# Redesigning a nanobody against alkylmercury lyase

The target is alkylmercury lyase from Mycobacteriaceae: MADQFANAPESPATAAQQLPPTIRELHRAVLRRFLDHGRCHRDDLRKTANALGVELDDALYRLESDDLVHTAADGHIEVAYPFSGRPTTHIVHLTGHPPVAAMCAIDALGIPLMSGSDGVIYSADPVSQTRIQIQRHGSDWIWQPASAVVVISRTDCCGTLANTACESITFHTTAQDAQAHLDSHPELRGVILGQADAIAVAASVFGSLLAADQTTSPD

The starting nanobody, numbered sequentially along its chain, is: QVQLQESGGGLVQPGGSLRLSCSASGSVFSLFSMGWYRQALGKQRELVANINVGGGTDYIDSVKGRFTISRDNAKNMVYLQMNSLKPEDTAVYFCNALYIDPRNILDFDEYWGQGTQVTVSS

Predicted complex (target, then binder):
């Protein structure tokens, strides 16, 4: 955090918990559109918004204000964390679903966790352009190369953290390559996450977004 | 604020073993991901092993199968058991503690120990 008075964006899980219930259901509808179709247009949401009793423009405005969903001028949803409506270097192909783009490295890990699905993540080291592939099968994750890590970084100045966050969270082929990347960018403050830490962070940020607000299983 | 103190370094012959220990001060130790980094003379510091809050571990390929990281949350300790040591393992080893705020993952704090020397030579 740059300083104690800066307004840093909250994680999607935290921001979603603060939504009114009907807006939260619309948010889930956006995420499900991405899972099921690989994209979302605001017109795809009109029936859902009517059923929920919300005005669609007001709901989308609230979601944008909380940095959860961003709509392009033509009505295409271009951001719905963890999904990107625009091409990125991170493509996630869940079993039984169309391919989707993820916003950043943690988002890419978050998509299988959020959906509870197996799948494959295709990405690359942004410095070397070396391909990185991550497979999920239940609780097992196979990273290729096996040495791959994640960097989380931020700029230390000027309150622009939200504008650079997705470019600041990246896969790297080795911890050594990750450190070299950080060393060549002295304007960044960053940490290197091993695979278990990266998965745990992704689960904490995205794992609950599609979960219903219900109590534990009945017995 | 976290303070870290390493111990257990020394001189050992190739094929030998050492156990590094890191004592962490603070009542919130269980919230930290703990790790070991090393820095050989003339080289950059590199990750060696990491153990997260849930006990999940990561190792670099060159130490996998030879080194074991573990933690004892009741004692605020993290350990690195180093077996089958090679001359290329010679370095200063640093304990690392990392907190990532789950409410905003760009809000992270990192702490380092002072380091302990490990020398592997015949």
């Amino acid at each position: 955090m740059a300083d104690q008075f800066a307004n840093a964006p909250e994680s999607p899980a935290t921001a979603a918990q603060q939504l009114p219930p009907t807006i939260r259901e619309l948010h889930r509808a956006v995420l499900r559109r991405f899972l099921d179709h690989g994209r979302c247009h605001r017109d795809d949401l009109r029936k859902t918004a009517n059923a929920l009793g919300v005005e669609l423009d007001d709901a989308l405005y609230r979601l944008e204000s909380d940095d959860l969903v961003h709509t392009a001028a033509d009505g295409h949803i271009e951001v719905a964390y963890p999904f990107s409506g625009r091409p990125t270097t991170h493509i996630v192909h869940l079993t039984g679903h169309p391919p989707v783009a993820a916003m950043c490295a943690i988002d890419a890990l978050g998509i299988p966790l959020m959906s509870g699905s197996d799948g494959v993540i295709y990405s690359a080291d942004p410095v070397s352009q070396t391909r990185i592939q991550i497979q999920r099968h239940g609780s097992d994750w196979i990273w290729q190369p096996a040495s791959a890590v994640v960097v989380i970084s931020r700029t230390d100045c000027c309150g622009t953290l939200a504008n650079t966050a997705c470019e600041s969270i990246t896969f790297h082929t080795t911890a050594q390559d990750a450190q070299a990347h950080l060393d060549s960018h002295p304007e960044l403050r960053g940490v290197i996450l091993g695979q278990a830490d990266a998965i745990a962070v992704a689960a904490s940020v995205f794992g609950s977004l599609l979960a219903a607000d219900q109590t534990t299983s009945p017995d | 604020q976290v303070q870290l103190q390493e111990s257990g370094g020394g001189l050992v012959q190739p094929g030998g073993s050492l156990r590094l220990s890191c004592s962490a001060s603070g009542s919130v130790f269980s919230l930290f991901s703990m790790g070991w980094y090393r820095q050989a003379l003339g080289k950059q510091r590199e990750l060696v092993a990491n153990i997260n809050v849930g006990g999940g571990t990561d190792y670099i390929d060159s130490v996998k199968g030879r080194f074991t990281i573990s933690r004892d949350n009741a004692k605020n300790m993290v350990y690195l058991q180093m077996n089958s040591l090679k001359p290329e393992d010679t370095a200063v080893y640093f304990c690392n503690a990392l907190y990532i705020d789950p409410r905003n993952i760009l809000d992270f704090d990192e702490y380092w120990g002072q380091g302990t020397q490990v020398t592997v030579s015949s």

All structures and binding outcomes here are computed, not measured.

## Step 1: Ser33→Gln

Ser33, in the binder's CDR1, hydrogen-bonds to Asp197 on a target helix. With Ser33→Gln, predicted binding appears diminished, so the starting design remains the parent sequence. Glutamine lies against Asp197 without forming the bond, probably because its longer side chain overshoots the position that suits serine's hydroxyl.

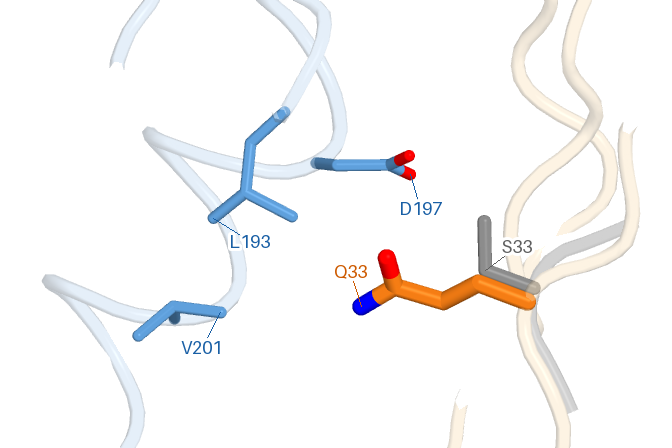
Ser33→Gln beside target Leu193, Asp197 and Val201, with the old side chain gray, the new one orange and target residues blue. The close-ups each come from a single predicted structure, whose polar contacts are dashed; the text goes by what most predictions agree on, which may be fewer bonds.

## Step 2: Gly56→Thr and Glu110→Gln

Gly56 in CDR2 grazes target Ala196, and Glu110 in CDR3 rests on target Val191. Where both replacements are made, predicted affinity climbs, and the pair enters the parent sequence.

Thr56 now packs against Ala196 and Gln110 keeps the valine contact, although binder Asn52 loses a hydrogen bond and binder Asp58 some packing. Added surface at position 56 or removal of a charge beside valine could each explain the gain.

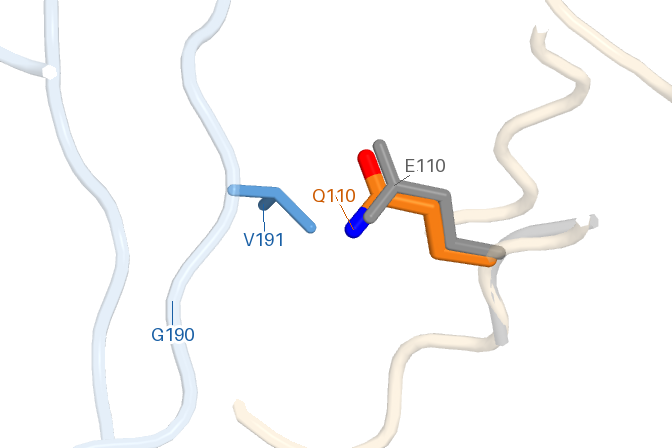
Glu110→Gln beside target Gly190 and Val191.

## Step 3: Asp58→Met and Ile105→Gln

Asp58 in CDR2 touches target Gly194 and hydrogen-bonds to the backbone of Gln195 and Ala196. Ile105 in CDR3 nestles among target Ile106, Ile152, Ile169 and Val201. Following both replacements, the binder is expected to bind far less tightly, and the pair is dropped.

No reliable complex emerges. Burying a polar amide among aliphatic groups is a plausible cause, but methionine may contribute.

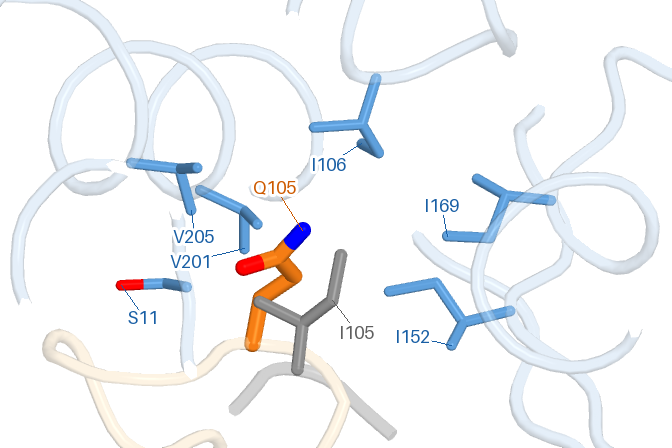
Ile105→Gln among target Ile106, Ile152, Ile169 and Val201.

## Step 4: Pro102→Ile and Asp109→Ser

In CDR3, the backbone of Pro102 hydrogen-bonds to target Ser11, while Asp109 has no consistent partner. The prediction marks this pair as probably neutral, and the parent sequence stands.

Ile102 keeps the bond and reaches target Ser204, Ser109 remains free, and binder Asp58 leaves target Gly194. A bond made through the backbone may explain why the side chain can change.

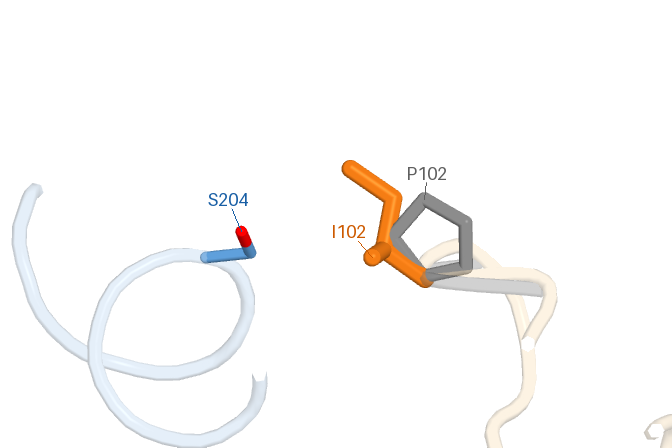
Pro102→Ile beside target Ser204.

## Step 5: Ile100→Pro and Ile105→Thr

Ile100 in CDR3 bridges target Leu193 and Val201, next to the aliphatic cluster holding binder Ile105. With these replacements, predicted binding appears greatly diminished, and neither is kept.

The complex cannot be modelled with confidence. Proline restricts the backbone, and threonine is smaller and more polar than isoleucine. Either could unseat the loop.

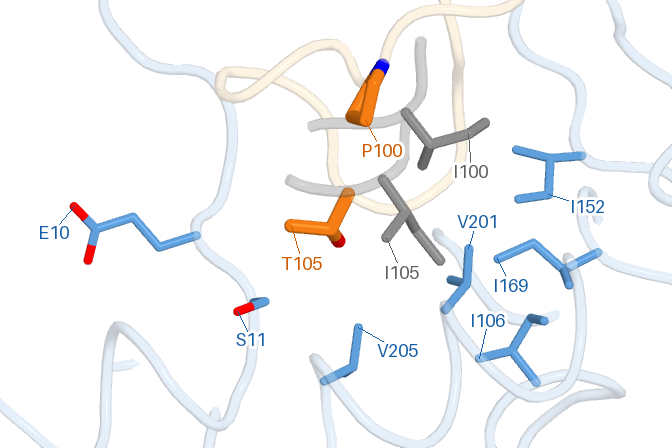
Ile105→Thr and Ile100→Pro, laid onto the parent's pose, near target Ile106, Ile152, Ile169 and Val201.

## Step 6: Ser33→Thr

This replacement adds a methyl group to the binder serine that bonds to target Asp197. Where it is made, computed affinity slips, so serine stays.

Thr33 retains the hydrogen bond, but binder Asn50 loses its own to Asp197. The methyl may crowd the site, suggesting that size matters here as well as the hydroxyl.

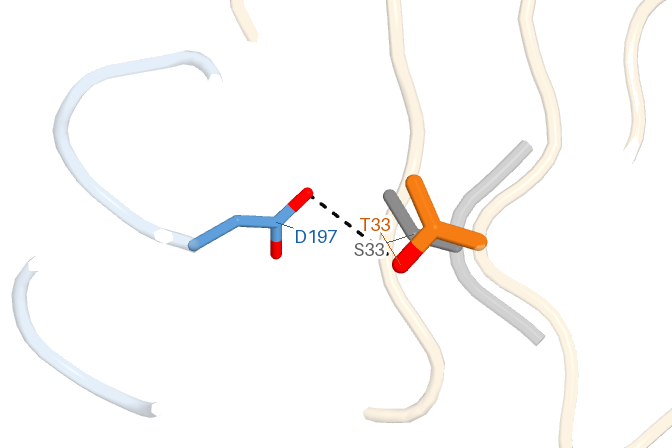
Ser33→Thr beside target Asp197.

## Step 7: Phe108→Gln

Phe108 in CDR3 covers target strand residues Ile152, Arg154, Arg189, Gly190 and Val191. Following Phe108→Gln, the binder is predicted to bind less tightly, and phenylalanine is retained.

Glutamine hydrogen-bonds to the Ile152 backbone but packs only against Val191. That bond and some new contacts elsewhere apparently cannot replace the broad face of the ring.

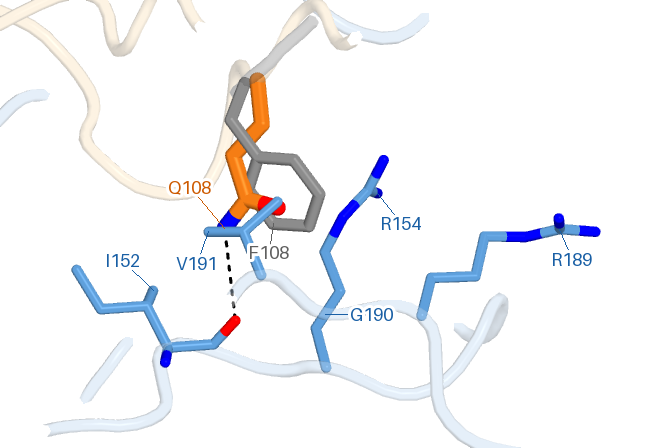
Phe108→Gln over target Ile152, Arg154, Arg189, Gly190 and Val191.

## Step 8: Phe32→Tyr

Phe32 in CDR1 makes no lasting contact with the target. Phe32→Tyr is computed to be roughly neutral and is not carried forward. Tyrosine finds no partner either, which probably explains the result, although binder Gln44 loses contact with target Ala180.

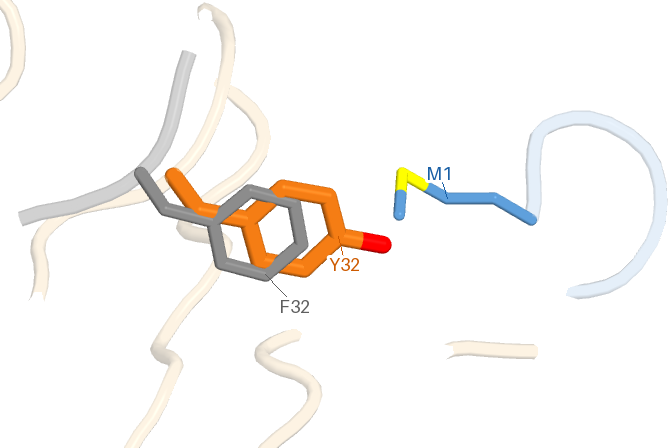
Phe32→Tyr with target Met1.

## Step 9: Ser33→Trp and Asp107→Asn

Binder Ser33 bonds to target Asp197, and Asp107 in CDR3 only brushes target Arg154. In the presence of both replacements, modelled binding appears much weaker, so the parent sequence is unchanged.

Trp33 spreads over target Leu193, Asp197 and Val201 without the hydrogen bond, and Asn107 bonds to the target Gln4 backbone. CDR3 gains some packing, but binder Gln44, Leu47 and Thr56 lose theirs. The bulky ring may tilt the nanobody, though its effect is not isolated.

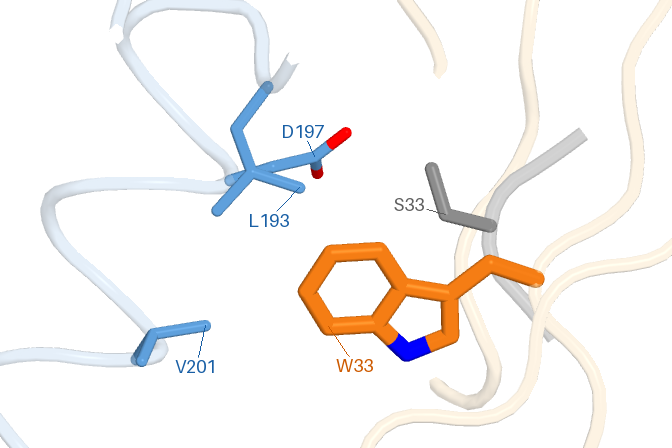
Ser33→Trp beside target Leu193, Asp197 and Val201.

## Step 10: Asn50→Leu

Asn50 in CDR2 also hydrogen-bonds to target Asp197. Where Asn50→Leu is made, predicted affinity climbs, and leucine joins the parent sequence.

Leu50 only skims target Leu193 and Gly194. The bond to Asp197 is gone, and binder Asp58 loses its hold on target Gly194 and Ala196. These contacts do not explain the gain, though a nonpolar group may be easier to bury here.

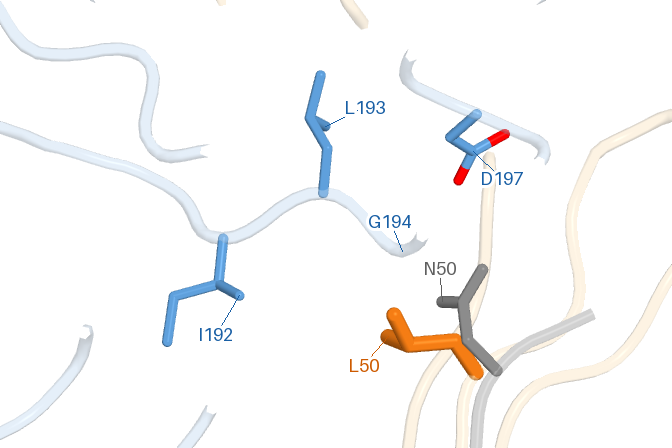
Asn50→Leu near target Ile192, Leu193, Gly194 and Asp197.

## Step 11: Asp58→Ser and Ile100→Leu

Binder Asp58 now just grazes target Gly194 and Gln195, while binder Ile100 still spans target Leu193 and Val201. Following these replacements, weaker binding is expected, and both are discarded.

Ser58 remains marginal. Leu100 keeps Leu193 but trades Val201 for target Ile152. Leucine's different branching may fit less well, although serine could share responsibility.

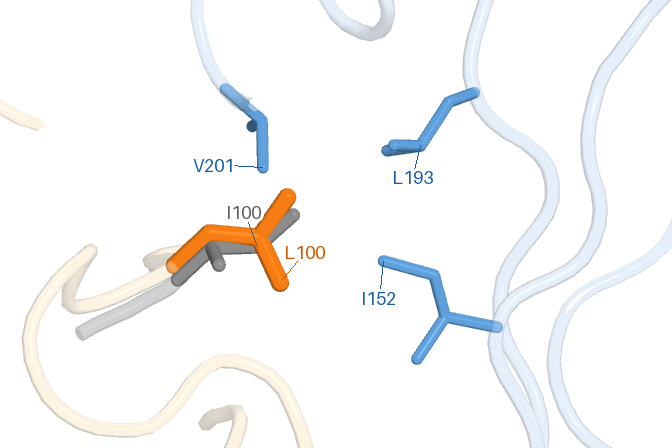
Ile100→Leu among target Ile152, Leu193 and Val201.

## Step 12: Asp58→Tyr

Binder Asp58, in slight contact with target Gly194 and Gln195, is now replaced alone. The prediction rates Asp58→Tyr as probably a better binder, and it becomes the parent sequence.

Tyrosine packs against target Ser147 and Val149 and hydrogen-bonds to the Ser147 backbone. Its long ring, tipped with a hydroxyl, seems to reach a surface that aspartate cannot.

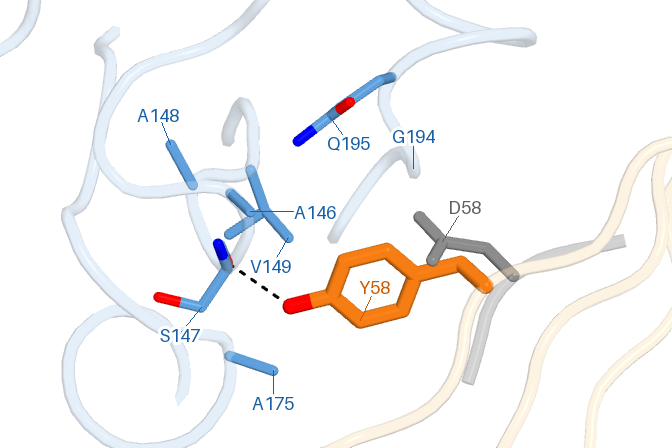
Asp58→Tyr near target Ser147, Val149, Gly194 and Gln195.

## Step 13: Phe108→Thr

Binder Phe108 lies across target Ile152, Arg189, Gly190 and Val191. With Phe108→Thr, predicted binding appears severely diminished, and the replacement is rejected. No dependable pose is found, probably because a short, polar side chain leaves this broad patch uncovered.

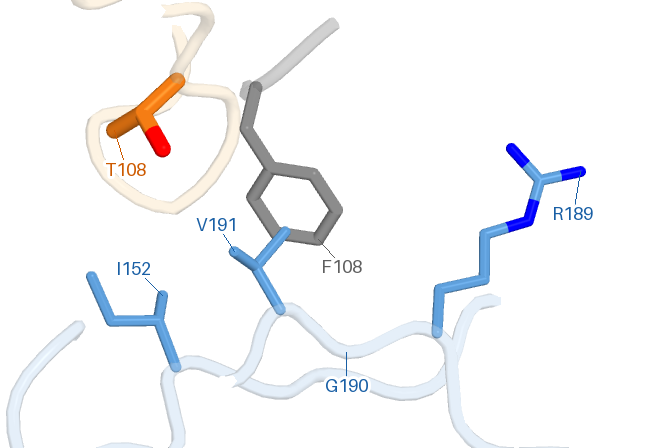
Phe108→Thr over target Ile152, Arg189, Gly190 and Val191.

## Step 14: Ile100→Val and Arg103→Ile

Binder Ile100 contacts target Leu193 and Val201. Arg103 in CDR3 pairs backbone to backbone with target Ser11 and leans on Thr14. Where both replacements are made, computed affinity falls sharply, and the parent sequence stands.

Ile103 preserves arginine's contacts, whereas the shorter Val100 loses Leu193. This points toward valine, but losing arginine's charge may also matter.

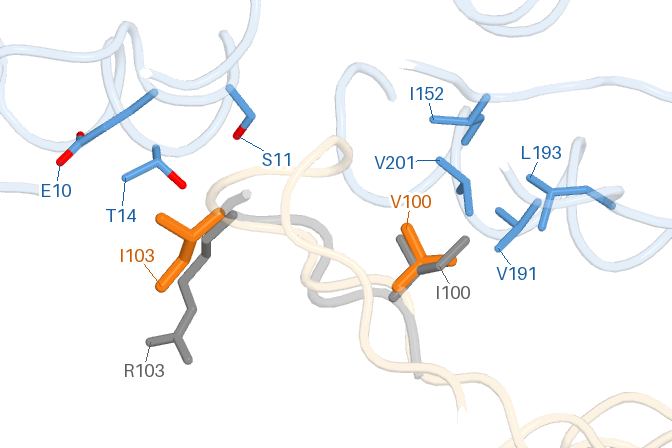
Arg103→Ile and Ile100→Val near target Ser11, Thr14, Leu193 and Val201.

## Step 15: Tyr58→Val and Phe108→Leu

Binder Tyr58 engages target Ser147 and Val149, while binder Phe108 covers the strand patch around target Gly190. Following both replacements, the binder is predicted to bind much less tightly, so both rings stay.

Val58 merely brushes target Ala175 and Gly194, and Leu108 keeps only Val191. Contacts shift at binder Leu47, Asn52 and Thr56. Hydrophobicity without aromatic reach seems insufficient, though the loss cannot be divided between the sites.

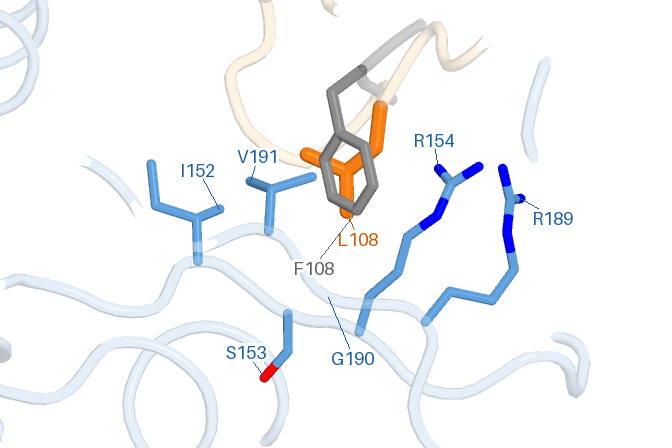
Phe108→Leu over target Ile152, Arg189, Gly190 and Val191.

## Step 16: Leu106→Arg and Asp107→Met

In CDR3, Leu106 touches target Pro9 and Ile169, and its backbone bonds to Arg154. Binder Asp107 now forms a salt bridge with that arginine and touches target Phe5 and Ala8. The pair is predicted to be about neutral and is not adopted.

Arg106 keeps the backbone bond and Ile169 contact, and adds hydrogen bonds to target Asn163, Ala165 and Ser168. Met107 simply packs against Arg154. The new bonds may offset the lost salt bridge.

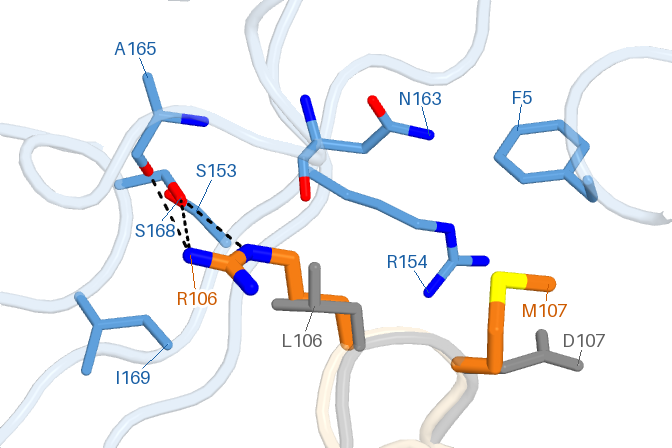
Leu106→Arg and Asp107→Met near target Arg154, Asn163, Ala165, Ser168 and Ile169.

## Step 17: Ser33→Tyr

Binder Ser33 still donates its hydrogen bond to target Asp197. With Ser33→Tyr, predicted binding appears far weaker, and serine is kept. No convincing complex forms. As with the other enlargements here, lack of room is the likely cause.

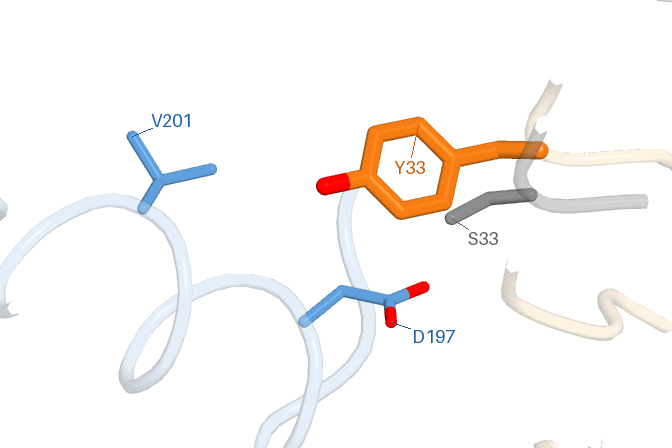
Ser33→Tyr beside target Asp197 and Val201.

## The resulting design

The best design, from step 12, carries Asn50→Leu, Gly56→Thr, Asp58→Tyr and Glu110→Gln. It is predicted to bind far better than the starting nanobody, with a confidently modelled interface.

Its sequence is: QVQLQESGGGLVQPGGSLRLSCSASGSVFSLFSMGWYRQALGKQRELVALINVGGTTYYIDSVKGRFTISRDNAKNMVYLQMNSLKPEDTAVYFCNALYIDPRNILDFDQYWGQGTQVTVSS

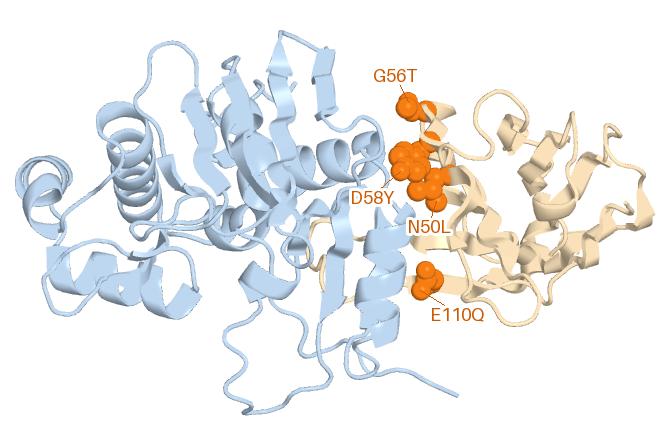
The final complex, with the target pale blue, the binder pale orange and side chains that differ from the start as orange spheres.

## What the target asks of a binder

The predictions favor a hydrophobic CDR3, with Phe108 over the target strands at Ile152 and Arg189 to Val191. They also favor isoleucine at binder positions 100 and 105, near target Val201, although both were changed only in pairs. Backbone bonds to target Ser11 and Arg154 accompany this packing.

Elsewhere on the binder, they favor small, polar Ser33 facing target Asp197, nonpolar Leu50, and Tyr58 reaching target Ser147 and Val149. Thr56 and Gln110 help as a pair. Binder positions 32, 102, 106, 107 and 109 tolerate the neutral changes described.

The predictions argue against enlarging residue 33, removing the ring at 58 or 108, and making the isoleucines shorter or polar. A new hydrogen bond is not expected to compensate reliably for lost packing.